The target was MLP-like protein 423 from Japanese cedar, Cryptomeria japonica. The site lay mostly across its beta strands and an adjoining loop, and the binder was a nanobody. Nothing here was measured: every structure and outcome is a computed prediction.

Target sequence: MAHTVSWEAELNVPANQIWKAFENCADIFPKLMPNHFKSIDVLEGDGISPGSVRLIKYGEGFQLATYKLEKIESLDEAKMTATHTVLNGQIMNKYKTYKLTLKVSPGATSATCIVKWIIEYEPAHEGEVAHPENAKETAVHTFKVLEEYLLSNPLPVA

Starting nanobody: EVQLVESGGGLVQPGGSLTLSCAASGSLDDFLAMAWYRQAPGKKRELVAEIKFEYKGKYMDSVKGRFTISRDNAKNSVYLQMNSLRAEDTAVYYCAARDADTRDDDPDHWGQGTLVTVSS

Folding the sequences together gives this model.
Amino acid sequence: MAHTVSWEAELNVPANQIWKAFENCADIFPKLMPNHFKSIDVLEGDGISPGSVRLIKYGEGFQLATYKLEKIESLDEAKMTATHTVLNGQIMNKYKTYKLTLKVSPGATSATCIVKWIIEYEPAHEGEVAHPENAKETAVHTFKVLEEYLLSNPLPVA
Amino acid sequence: EVQLVESGGGLVQPGGSLTLSCAASGSLDDFLAMAWYRQAPGKKRELVAEIKFEYKGKYMDSVKGRFTISRDNAKNSVYLQMNSLRAEDTAVYYCAARDADTRDDDPDHWGQGTLVTVSS
């Protein structure tokens, strides 16, 4: 039986800035957060388009897992929305299916944005409680690191 | 314990081809990566080709376009197709595997090796 949880956060950076950082996560995240993201390897595709596969190797500061293999299911540039599923990793010891949708939208001003992340999951075993523990806190930490960086180091925009 | 058994080595003329095989005693799904290394006499063991899960292989510069790594999960086997062989490719070739749950980049398992000799 599938379950859904979601969260939102407001960040003090323009939506297109945070979206650009997400599109370049394979390069940006390991540089900014090497204790959390040791590397993100693109194994198939360009890393952001549907059908792309990314291998995330976690750093020593992330104790919950050593790796995650994920596949991009959809990307909507106009809506700044992307969805991926987890193909493999320690997280799949708890889940039969695990899908994450990330959506960025403009905030109260053109200088702010709203980031929404939605997790759809099925527990690995029927009847088990398998809430995505730490998913909110982990994502908020990542977004706050990106926010701080982008405020001082804006990315080029077209 | 995981066992990796190489086969397919031998003597070949320059410009020739060989296919190396590596049979694993267990499921390839337990490995993040499978790789071929080689060691020529008096030289360090070097990474030749690597395949992470079932995706596109990566190669050392001197073998790109000539060598292809592939895997067959049904047979629990990894292959190295070696084309356009050169004298410099002469070495003992080792199959190696890295467990999916390790944090370092070094292989966790090694085969015994198979000798490839490219002789003019």

Each round edited the best design so far, called the reference, and was judged against it.

Round 1 changed Tyr55 to Val in the binder's CDR2 loop, and the predicted interaction suffered badly. The tyrosine had rested against the target's Leu43, Glu44 and Val53. Valine was probably too short to cover that patch, although the variant could not be placed reliably enough to tell.

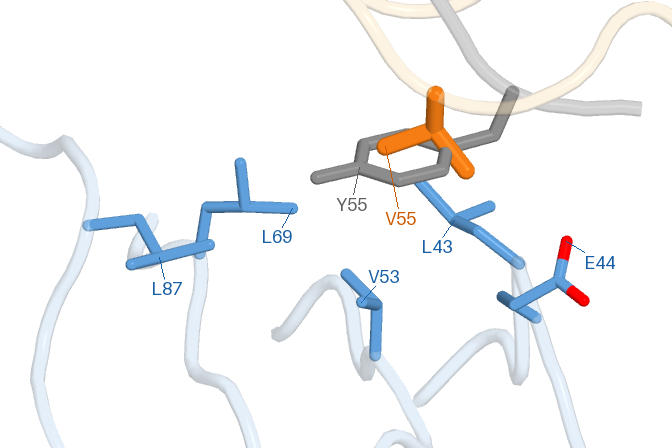
Tyr55 to Val, with the old side chain gray, the new one orange, and target residues including Leu43, Glu44 and Val53 blue. Only one of the repeated predictions is pictured each time, with dashes for its possible hydrogen bonds; the text counts only contacts that most of the models share.

Carrying Ala100 to Phe and Thr102 to Tyr in CDR3, the round 2 binder formed a far weaker predicted interaction than the reference. Ala100 had sat against target Tyr67, while Thr102 only grazed target Lys57 and Thr66. Two added rings may have crowded the loop, but no dependable complex emerged, and neither edit could be blamed alone.

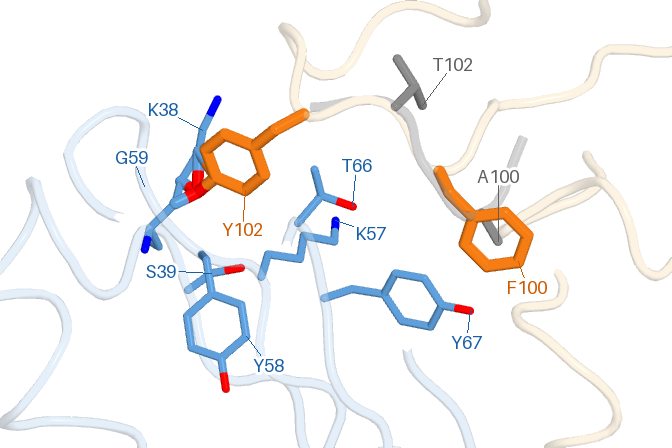
Ala100 to Phe and Thr102 to Tyr, near target Lys57, Thr66 and Tyr67.

In round 3, Leu32 to Trp in CDR1 left the nanobody a much weaker predicted binder. Leucine had lain against target Leu55 and Lys57. The variant found no convincing fit, perhaps because the indole needed more room.

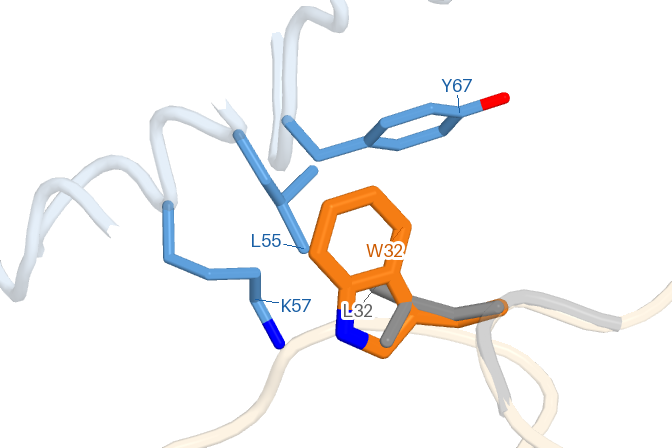
Leu32 to Trp, laid onto the earlier pose beside target Leu55, Lys57 and Tyr67.

Round 4 paired Leu32 to Trp with Tyr55 to Arg, and the modelled interaction again suffered heavily, leaving the binding position uncertain. Swapping the ring beside target Leu43 and Val53 for a flexible, charged chain did not rescue the tryptophan.

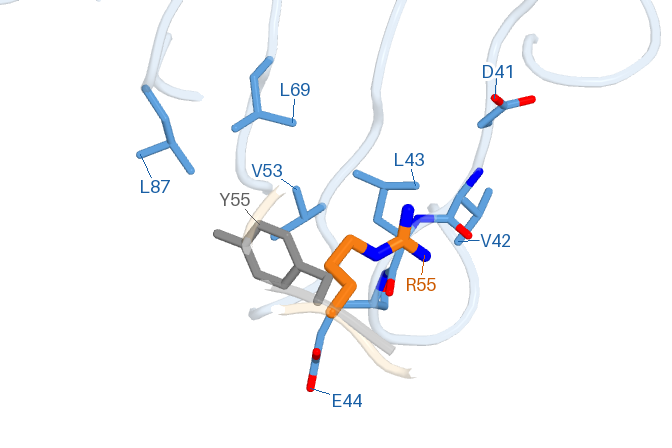
Tyr55 to Arg, laid onto the earlier pose near target Leu43, Glu44 and Val53.

With Tyr55 to Trp in round 5, the predicted interaction was weaker than the reference's. Tryptophan kept the contacts with target Leu43, Glu44 and Val53 and added Leu69, so the contacts alone did not explain the loss.

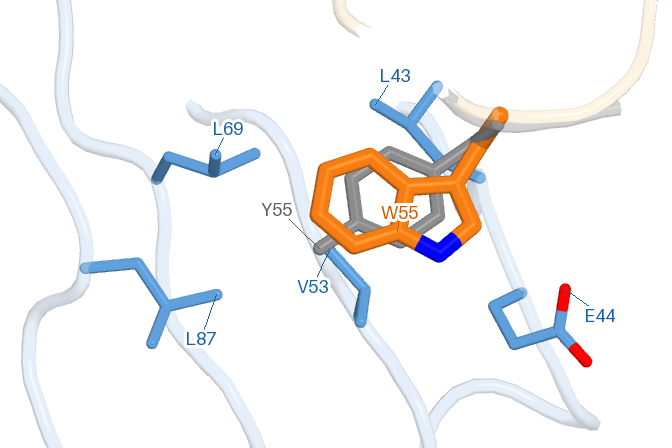
Tyr55 to Trp, with target Leu43, Glu44, Val53 and Leu69.

Ala100 to Ser, in round 6, left a far weaker predicted binder with no trustworthy placement. A hydroxyl may have been unwelcome where alanine's methyl group had met the ring of target Tyr67.

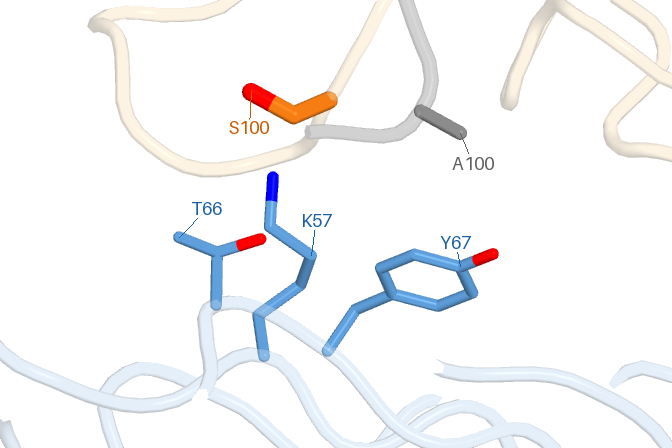
Ala100 to Ser, laid onto the earlier pose beside target Lys57, Thr66 and Tyr67.

Round 7 combined Phe53 to Tyr with Arg103 to Tyr, and the computed interaction suffered greatly. Phe53, in CDR2, had nestled against target Leu55, Tyr67 and Leu69. Arg103, in CDR3, had hydrogen-bonded to the target backbone at Tyr58, Gly59, Phe62 and Ala65. With both changed and no reliable structure, the cause stayed open.

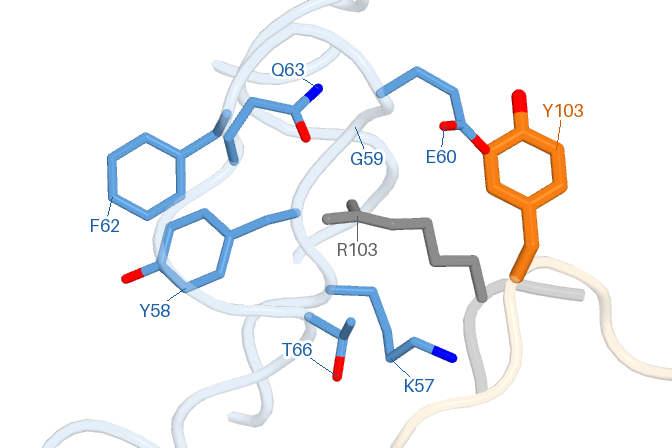
Arg103 to Tyr, laid onto the earlier pose near target Tyr58, Gly59 and Phe62.

Carrying Asp29 to Gln and Asp104 to Tyr, the round 8 binder roughly matched the reference in predicted strength. Either residue at CDR1 position 29 only brushed target Asn88. In CDR3, Asp104 had skimmed target Lys38 and Lys57, and tyrosine made no lasting contact. Both positions seemed peripheral, and the starting design remained the reference.

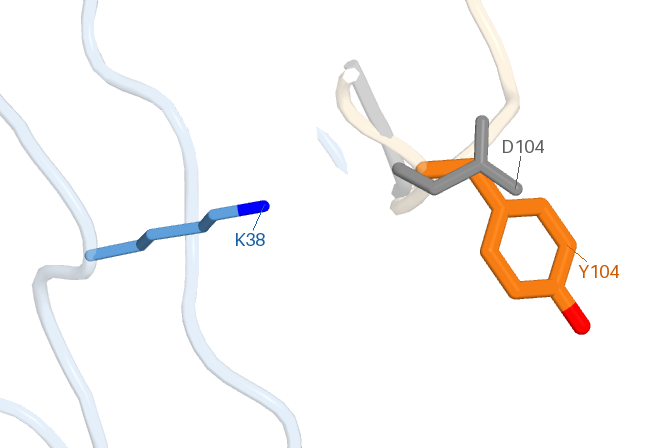
Asp104 to Tyr, with target Lys38.

In round 9, Tyr55 to Lys left a much weaker predicted binder that could not be positioned with confidence. Lysine might in principle pair with target Glu44, but its charge apparently could not replace a ring lying across Leu43 and Val53.

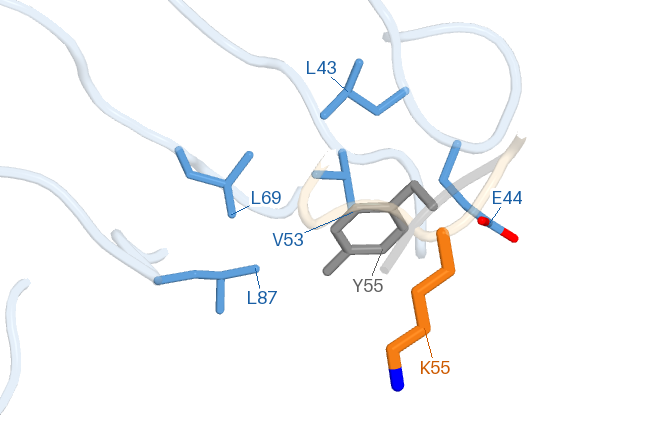
Tyr55 to Lys, laid onto the earlier pose near target Leu43, Glu44 and Val53.

Round 10 changed Lys52 to Ile in CDR2, and the predicted interaction benefited. The edit gave up a salt bridge to target Asp41 while keeping contact with Leu43. Exposed salt bridges often contribute little, and a branched hydrocarbon plausibly suited the leucine better. Nearby, binder Leu32 traded target Lys57 for Tyr67, and binder Phe53 reached target Asn88. This design became the reference.

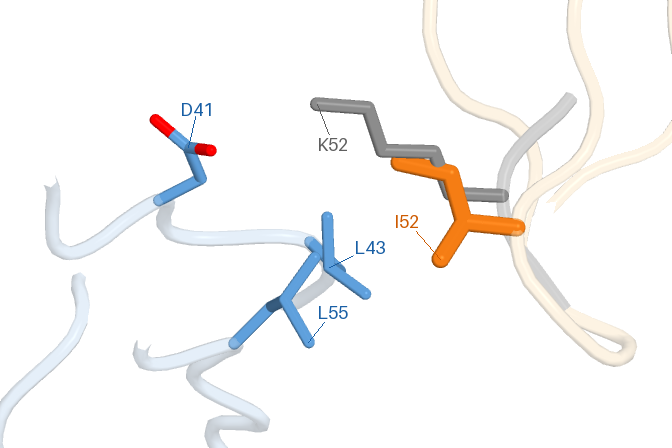
Lys52 to Ile, with target Asp41, Leu43 and Leu55.

With Arg103 to Tyr and Asp105 to Trp, round 11 gave a stronger predicted interaction than the reference, and both CDR3 edits were kept. Tyr103 retained the main-chain hydrogen bond to target Lys38 and the bond to Phe62's backbone. It lost arginine's other hydrogen bonds but lay along target Tyr58, Gly59, Glu60 and Thr66.

Position 105 exchanged a salt bridge with target Lys38 for packing across Leu55, Lys57 and Tyr67, a surface likely to suit a broad ring. Elsewhere, binder Tyr55 gained target Leu69, and binder Arg98 no longer sat near the like-charged target Lys57. Binder Leu32 lost target Leu55, and binder Ala100 lost a backbone hydrogen bond to target Thr66. Tyrosine's acceptance at 103 also cast suspicion on Phe53 to Tyr in round 7, though the surrounding sequence differed.

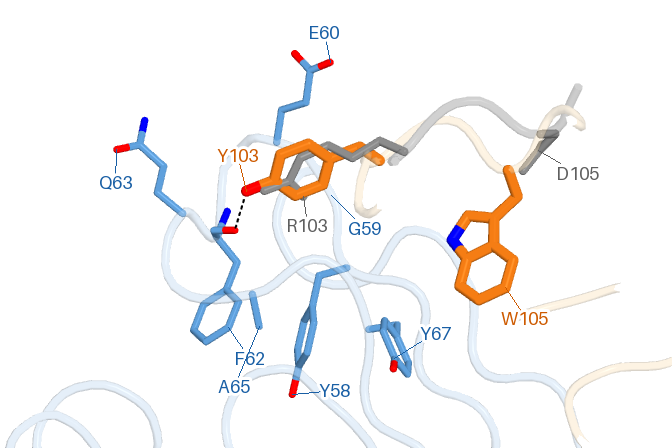
Arg103 to Tyr and Asp105 to Trp, with target Tyr58, Gly59, Phe62 and Tyr67.

Trp105 to Met, in round 12, left a far weaker predicted binder. Methionine touched target Lys38 and Lys57 but missed Leu55 and Tyr67, and renewed contacts from binder Leu32 and Ala100 did not compensate. This single edit showed that the reference depended on the tryptophan, probably for its wide, flat face.

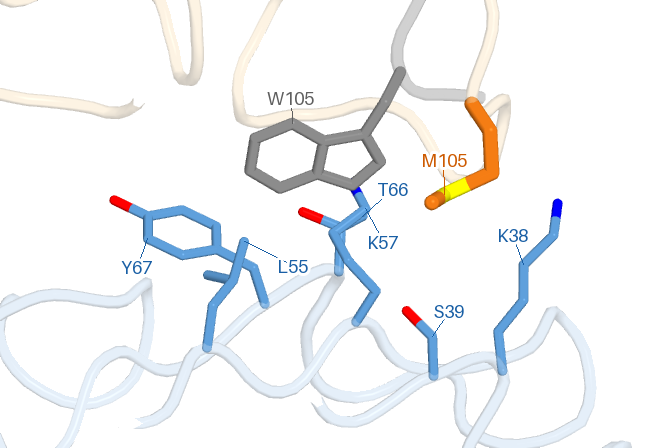
Trp105 to Met, with target Lys38, Leu55, Lys57 and Tyr67.

Round 13 joined Tyr55 to Ile with Ala100 to Arg, and the modelled interaction suffered severely. Tyr55 had by now spanned target Leu43, Glu44, Val53, Leu69 and Leu87, whereas isoleucine reached only Leu43. Ala100 no longer had a steady partner, while arginine hydrogen-bonded to target Thr66, Tyr67 and Asn88. The lost packing may have outweighed those bonds, but either edit could have done harm.

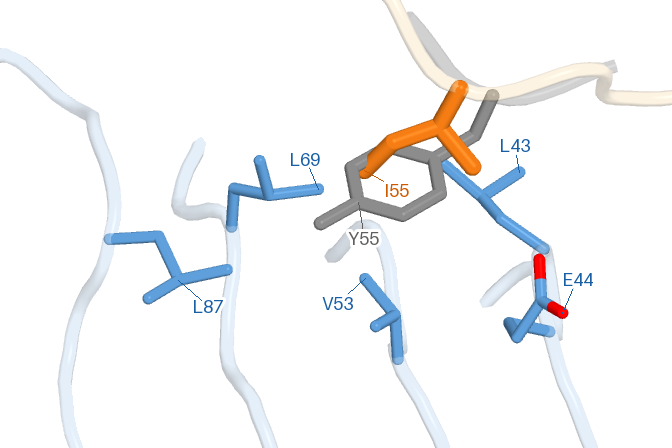
Tyr55 to Ile, with target Leu43, Glu44, Val53, Leu69 and Leu87.

Carrying Leu32 to Ile and Ala100 to Arg, the round 14 binder formed a weaker predicted interaction than the reference. Position 32 stayed against target Tyr67, and Arg100 added hydrogen bonds to target Asn88 and Gln90. Nothing in those contacts accounted for the decline.

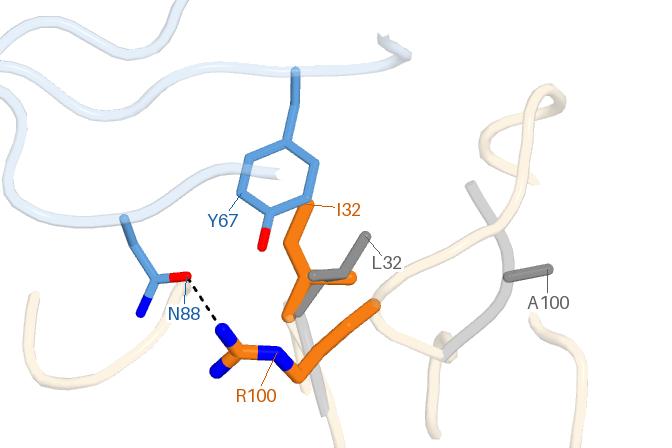
Leu32 to Ile and Ala100 to Arg, with the old binder laid onto the new pose near target Tyr67 and Asn88.

In round 15, Leu32 to Ile alone left a stronger predicted binder and was kept. Both side chains touched target Tyr67, so any gain in fit was too subtle to show in the contacts. The result also pointed to Arg100 as the liability in round 14.

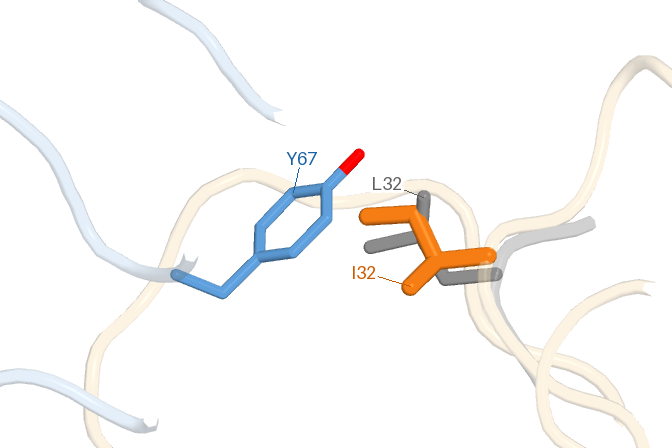
Leu32 to Ile, beside target Tyr67.

That design was the best overall, carrying Leu32 to Ile, Lys52 to Ile, Arg103 to Tyr and Asp105 to Trp. It was predicted to bind far better than the start, with a confidently modelled interface.

Final nanobody: EVQLVESGGGLVQPGGSLTLSCAASGSLDDFIAMAWYRQAPGKKRELVAEIIFEYKGKYMDSVKGRFTISRDNAKNSVYLQMNSLRAEDTAVYYCAARDADTYDWDPDHWGQGTLVTVSS

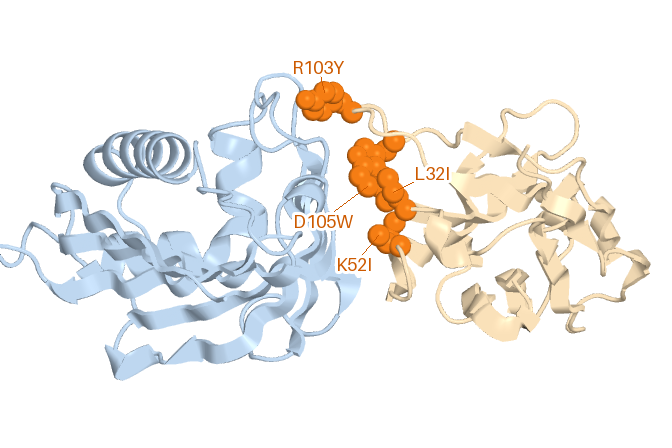
The final complex, with the target pale blue, the binder pale orange and the changed side chains as orange spheres.

Against this target, the predictions favor well-fitted hydrophobic and aromatic side chains across the strands. Binder position 55 did best with tyrosine, covering the target patch around Leu43, Val53 and Leu69, and position 105 with tryptophan, over target Leu55, Lys57 and Tyr67. Isoleucine was preferred at 32, against target Tyr67, and at 52, against target Leu43 and Leu55. Binder Phe53 added a ring against target Tyr67 and Leu69, and binder Tyr103 lined the target loop, though neither position was tested alone.

The predictions disfavor smaller, charged or bulkier replacements for the binder's Tyr55, tryptophan at 32 and methionine at 105, and they favor keeping a small alanine at 100. Extra polar contacts were a poor guide: designs that gave up salt bridges improved in predicted binding, while those that gained hydrogen bonds through Arg100 fell behind.